The target is the small subunit of an NAD(P)H nitrite reductase from a bacterium of the phylum Verrucomicrobiota. The site is a patch of strands and the loops around them, where acidic side chains lie beside more hydrophobic surface. The binder is a nanobody that engages it through its three variable loops, CDR1, CDR2 and CDR3.

Here is the target's sequence: MKKVAQTPFNKICEMNDIPHNAGVCALVDGKQIALFRIGDENELYAISNYDPFSKANVISRGIVGTMGEIPKVASPIYKQQFNLTNGQCIDNPKVSIPTYPIREQGGVVYVSAIENC

The nanobody starts as: EVQLLESGGGLVQPGGSLRLSCAASGRSRRFNAMGWFRQAPGKGREFVATITRIGGTTYYGDSVKGRFTISRDNSKNTAYLQMNSLRAEDTAVYYCAALRYNNGNADYPEFYDYWGQGTQVTVSS

This is the structural model for those sequences.
Amino acid sequence: MKKVAQTPFNKICEMNDIPHNAGVCALVDGKQIALFRIGDENELYAISNYDPFSKANVISRGIVGTMGEIPKVASPIYKQQFNLTNGQCIDNPKVSIPTYPIREQGGVVYVSAIENC
Amino acid sequence: EVQLLESGGGLVQPGGSLRLSCAASGRSRRFNAMGWFRQAPGKGREFVATITRIGGTTYYGDSVKGRFTISRDNSKNTAYLQMNSLRAEDTAVYYCAALRYNNGNADYPEFYDYWGQGTQVTVSS
């Protein structure tokens, strides 16, 4: 398929609608996507809300943290940790969940449901 | 104010090499990805390569895999593109681009927040 000049970004919320160092769940083109705002530079991350270990859509309720430079979220059910930059489970690298493009303009957050590779 | 400044372009013979640099200047800012696109006359911008800040993960366009290598020095906010085994079809203006937030493979130009002015690479006998 020829790539179009415009990628489908959806207007989701304002930056301040995402609690600092915490997450919210958004529905983006039918997908539940967890959005996180982290750190002093308001780093934004978008990752699948589905936790494959608990088989529940709960990642947005997870506890954020870091491992070195790596931002991560621990699922609230079994505490599996996911690297927010690439979706890989830290303690079980064979398991990954999708991440998604995210951007901010004028205080407004946009997310694409087209998965990052 | 953030600026992306490309350097290293020029004229080179087929089979030759060039190294492009892209320095981010202005207010200190972490970009979650830096990369390169190119545009030949009459064509759209083609994805060349991108590298993530965390993990240093690299992605390449199919036409340059195995010949080009992207790297970055996060302490200098600088990305590098080593271009080897250059061919005539590599002739283009090469644009540095940066993503503030996105961490993955971003081979769509629309994802990039900042753009350089471009540097000409010409591969000619």

Residues are numbered sequentially along each chain, with no antibody scheme. Every structure, and every verdict on binding, is computed rather than measured. Each mutant is compared with the parent, meaning the best design so far, and all replacements are in the nanobody.

In the starting model, the nanobody's R30, R53 and R100 form salt bridges to the target's E41, E43 and E69. Its Y101 lies against the target's E43, L44, I102, R103 and E104, and its I54 against I70, P71 and T85.

The first mutant, R30H/N102G/G104L/Y108P, seems to hurt predicted binding badly. It cannot be placed reliably on the target, so only the old contacts offer clues. In the parent, CDR1's R30 pairs with the target's E43, while CDR3's N102 and Y108 rest on the target's P101 and K3. Histidine is shorter than arginine and mostly uncharged, and moving a glycine and adding a proline could reshape CDR3. Any of these might be responsible.

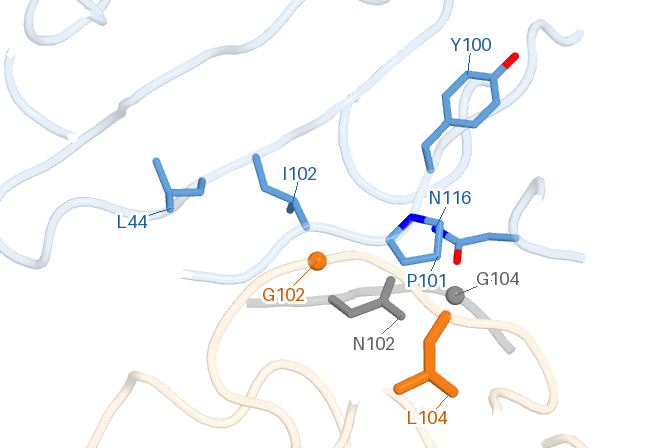
N102G and G104L laid onto the parent's pose near the target's P101, I102 and N116, with old side chains in gray, new ones in orange and target residues in blue. The close-ups each come from a single predicted structure, whose polar contacts are dashed; the text goes by what most predictions agree on, which may be fewer bonds.

Following I54Y/R100H/N102V/Y108Q, the complex is predicted to be far less stable. Again no dependable binding mode emerges. Tyrosine may be too bulky for the spot where CDR2's I54 meets the target's I70, P71 and T85, and histidine is unlikely to keep R100's salt bridges to the target's E41 and E43. The CDR3 contacts of N102 and Y108 are also at stake.

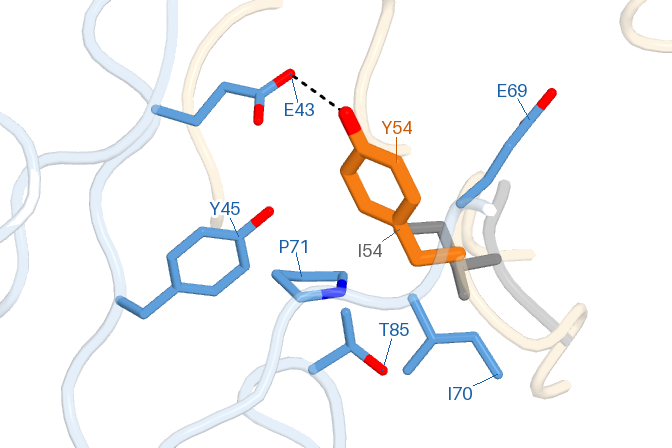
I54Y with the target's E69, I70, P71 and T85.

The N103T/N105V/D107M change, all in CDR3, helps predicted binding. The nanobody shifts on the target. Its N103 used to lean on the target's T85, whereas T103 only grazes F9 and the stretch from P101 to R103. V105 gives up the asparagine's contact with the target's C117, and position 107 has no lasting partner before or after.

The gains appear in CDR1, where the backbones of R29 and R30 now hydrogen-bond to the target's E41, although the nanobody's R100 and Y101 lose hold of the target's E43. The benefit may therefore come from the new seating. This mutant becomes the parent.

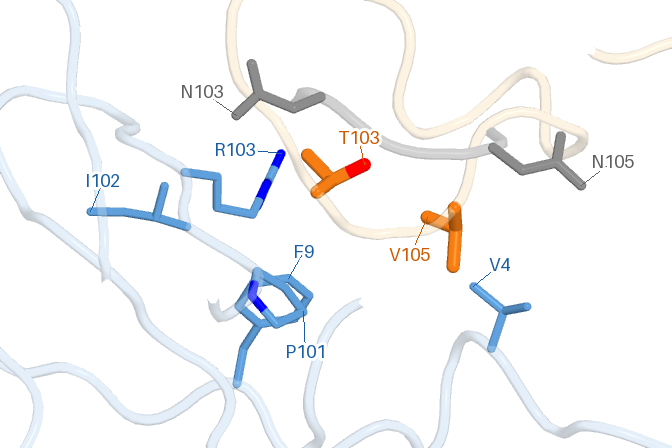
N103T and N105V near the target's F9, P101, I102 and R103, with the old binder laid onto the new pose.

The G55E/Y101F mutant's predicted affinity is seemingly higher than the parent's. In CDR2, G55 has no side chain to offer, whereas E55 hydrogen-bonds to the target's N83 and T85, whose polar groups suit a carboxylate. F101 keeps the tyrosine's contacts with the target's L44, R103 and E104, suggesting that the hydroxyl is dispensable. The nanobody's R100 also gains a salt bridge to the target's E104, while its R53 loses one to E43. Both replacements are kept, though their shares of the gain cannot be separated.

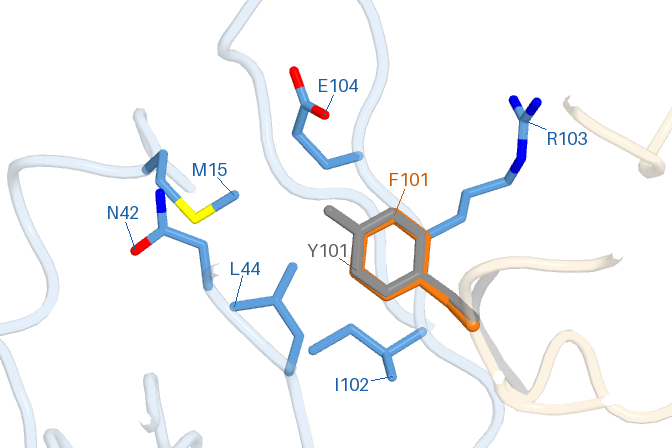
Y101F with the target's L44, I102, R103 and E104.

R30K/R53Y seems to do considerable harm to predicted binding. In the parent, R30 works across the target's E41, E43 and E69 with packing, hydrogen bonds and salt bridges. K30 keeps just the salt bridge to E69. Y53 merely brushes that glutamate, with which R53 had paired. Lysine preserves the charge, but probably cannot reach several partners as arginine's broad, flat tip does, and tyrosine removes a charge altogether.

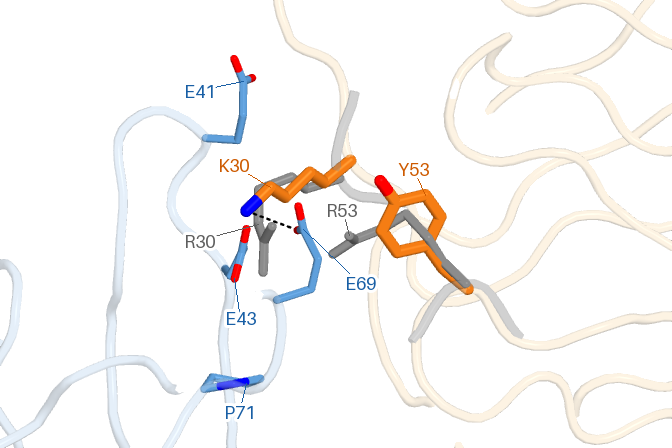
R30K and R53Y with the target's E41, E43 and E69.

After E55Q/N102Q/F111Q, the modelled complex is much less stable. Q55 trades the hydrogen bonds with the target's N83 and T85 for one with N86. In CDR3, N102 had a backbone-to-backbone hydrogen bond with the target's I102, which Q102 loses. Q111 still meets the target's F9, but not R103, which the phenylalanine ring also covered. The nanobody shifts and CDR1 rearranges its contacts, so these mild-looking replacements may together disturb the whole fit.

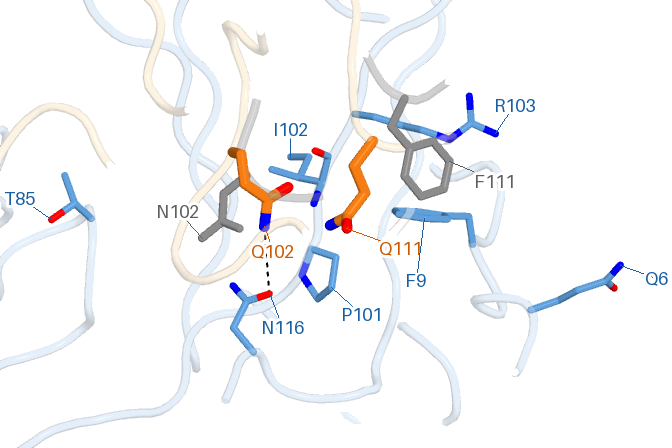
N102Q and F111Q with the target's F9, P101, I102 and R103.

The R29I/R100G change is predicted to hurt binding severely. No trustworthy pose is found. The parent's R29 hydrogen-bonds to the target's E41 through its backbone, and its R100 pairs with the target's E104. Losing positive charge beside an acidic surface is a plausible cause, as is the extra flexibility that glycine brings to CDR3.

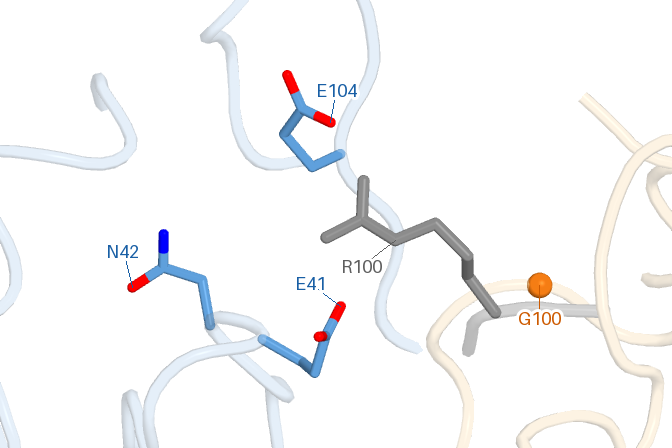
R100G with the target's E41, N42 and E104.

For L99I/A106L/M107D/P109E, computed affinity appears higher than the parent's. CDR3 now makes more use of the target's N-terminus. L106 reaches the target's M1, a good hydrophobic match that alanine did not make. D107, restoring the starting residue, keeps the contact that methionine had with M1 and adds a salt bridge to the target's K3. The nanobody's V105 also settles against the target's K3, V4 and T7. Positions 99 and 109 have no steady partner either way, so any effect there is presumably indirect. All four replacements carry forward.

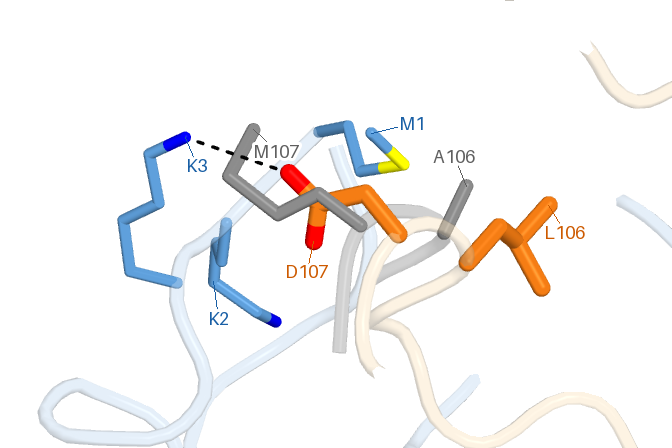
M107D and A106L with the target's M1, K2 and K3.

The S28V/N32Y change in CDR1 seems to help predicted binding. The replaced residues do not explain why: V28 loses the serine's hydrogen bond to the target's E41, and position 32 stays off the target. Elsewhere, the nanobody's R30 gains salt bridges to the target's D40 and E41, and its F101 gains contact with E43, while its R100 lets go of E104 and a little other packing is lost. Perhaps the altered loop presents R30 better. This is the new parent.

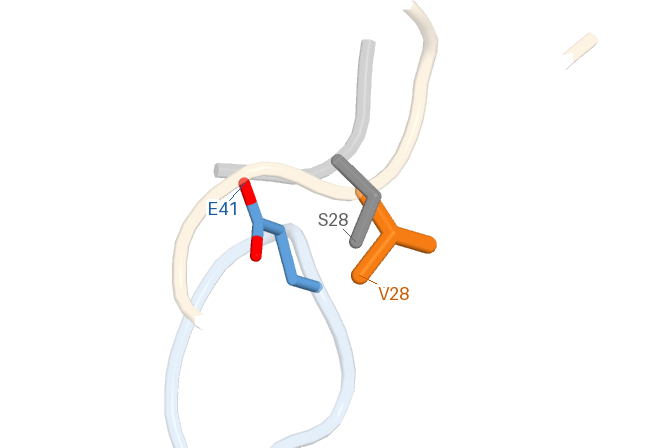
S28V beside the target's E41.

With R100S/F101R/G104D/V105G, the complex is expected to be far less stable. The mutant has no convincing placement. In the parent, R100 hydrogen-bonds to the backbone of the target's E41, F101 lies across the target's L44 and its neighbors, and V105 rests on the N-terminal segment. Serine and glycine remove much of that reach, and the new arginine would bring a like charge close to the target's R103. Several supports probably fail at once.

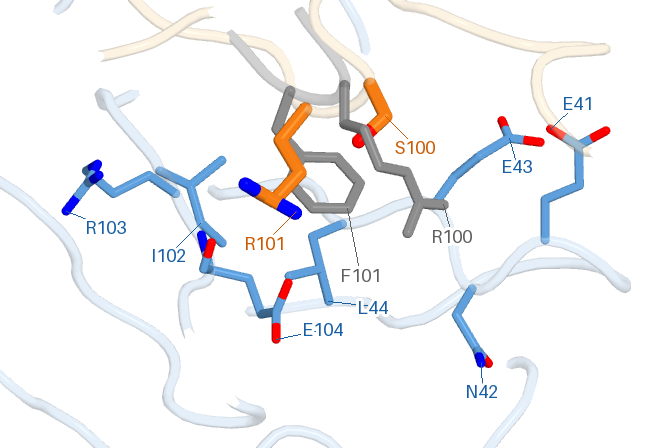
F101R and R100S laid onto the parent's pose, with the target's E41, E43, L44, I102, R103 and E104.

T103L/G104L hurts computed binding greatly. Both positions make only glancing contact in the parent, and the leucines make more: L103 sits against the target's F9 and R103, while L104 meets N116 and C117 and forms a backbone hydrogen bond to N116. However, the nanobody's R30, Y59 and V105 lose their packing with the target's E43, M1 and T7, respectively. Added bulk may push other parts of the interface out of place, so extra local contact need not mean a better design.

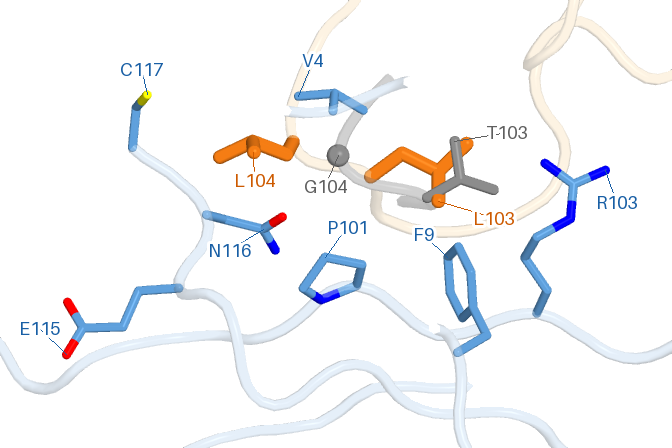
G104L and T103L with the target's F9, R103, N116 and C117.

The predicted affinity of R27N/I54R/Y59W/D113H is seemingly far below the parent's. Its position on the target cannot be resolved. The parent's R27 and D113 only skim the target's E41 and E104, whereas its I54 lies against E69 and T85, and its Y59 against M1. Enlarging those last two side chains may spoil the fit of CDR2, even though an arginine near the target's E69 looks attractive on charge alone.

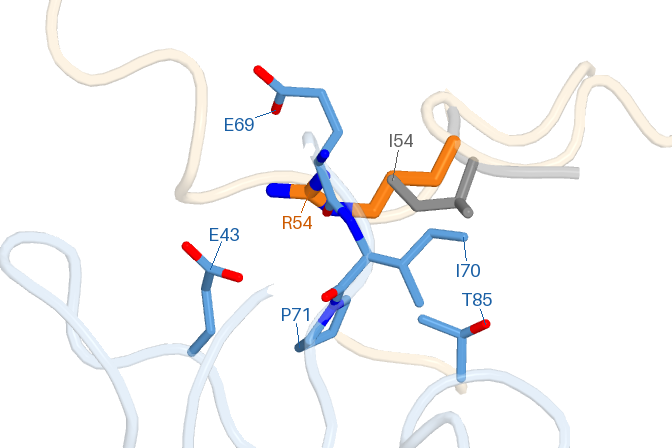
I54R laid onto the parent's pose, with the target's E69, I70, P71 and T85.

The F101M/V105Y change seems to hurt predicted binding. M101 keeps most of the phenylalanine's partners but loses the target's E43. Y105 hydrogen-bonds to the target's T7 and still meets K3, yet leaves V4. The nanobody's Y59, L106 and D107 all lose contact with the target's M1. The large tyrosine may unsettle the N-terminal segment, and flexible methionine may be a poorer fit than a flat ring.

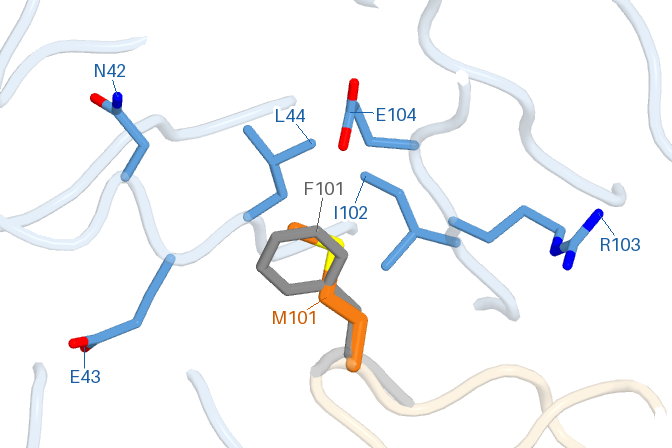
F101M with the target's E43, L44, I102, R103 and E104.

Following F101S/N102A/T103N/Y108D, the predicted complex is much less stable. Of the broad target surface that F101 covered, S101 retains only I102. D108 loses the tyrosine's contact with the target's V4, and N103 leans on the target's P101. A102 preserves the backbone hydrogen bond to the target's I102, so that bond does not require asparagine. New polar contacts form elsewhere in CDR3, but apparently cannot make up for the missing aromatic rings.

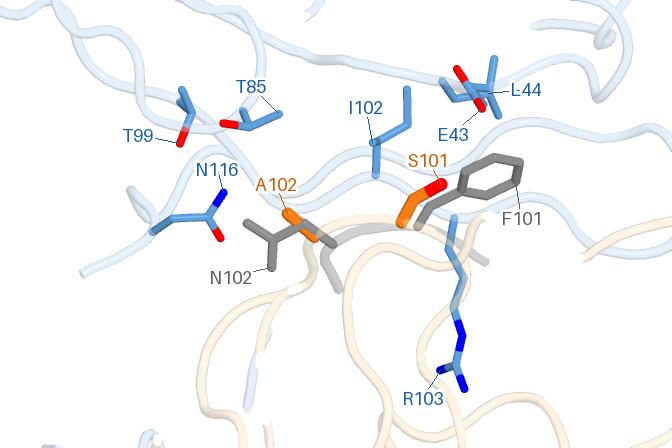
F101S and N102A with the target's E43, L44, I102 and R103.

R30I/R53Q hurts binding in the prediction. I30 still touches the target's E41 but cannot form R30's salt bridges to D40, E41 and E43, and Q53 loses the pairing with E69. The nanobody's R29 picks up a salt bridge to the target's E43, which may soften the loss. That could help explain why this mutant suffers less than R30K/R53Y, despite removing more charge.

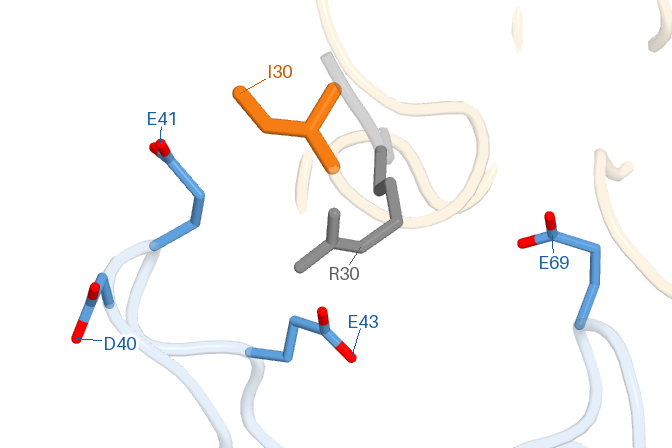
R30I with the target's D40, E41, E43 and E69.

The best design overall is the parent established by S28V/N32Y. It also carries G55E, L99I, Y101F, N103T, N105V, A106L and P109E, with D107 back as it began. It is predicted to bind far better than the starting nanobody, and its interface is modelled with confidence.

Its sequence is: EVQLLESGGGLVQPGGSLRLSCAASGRVRRFYAMGWFRQAPGKGREFVATITRIEGTTYYGDSVKGRFTISRDNSKNTAYLQMNSLRAEDTAVYYCAAIRFNTGVLDYEEFYDYWGQGTQVTVSS

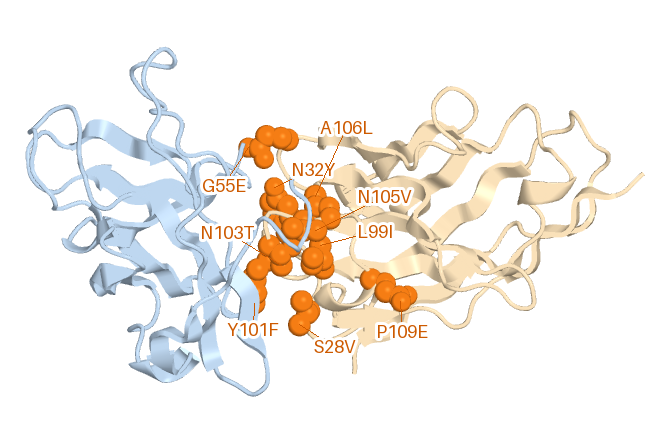
The whole final complex, with the target in pale blue, the nanobody in pale orange and side chains that differ from the start as orange spheres.

What does this target want from a binder? Replacements always came in groups, so the evidence for any single position is an inference. The predictions favor arginines facing the target's acidic loops: the binder's R30 at D40, E41 and E43, its R53 at E69, and its R100 at the backbone of E41. They favor an aromatic ring at binder position 101, over the target's L44 and I102 to E104, next to a backbone hydrogen bond from binder position 102 to the target's I102. In CDR2, they favor a compact hydrophobic residue at 54 and a glutamate at 55 for the target's N83 and T85.

Toward the target's N-terminus, the favored binder residues are the hydrophobic V105 and L106, an aspartate at 107 for the target's K3, and aromatic rings at 59, 108 and 111 for the target's M1, V4 and F9. The predictions argue against giving up the interface arginines, replacing the CDR3 rings with polar side chains, or adding bulk at binder positions 54 and 103 to 105, even where it creates new contacts.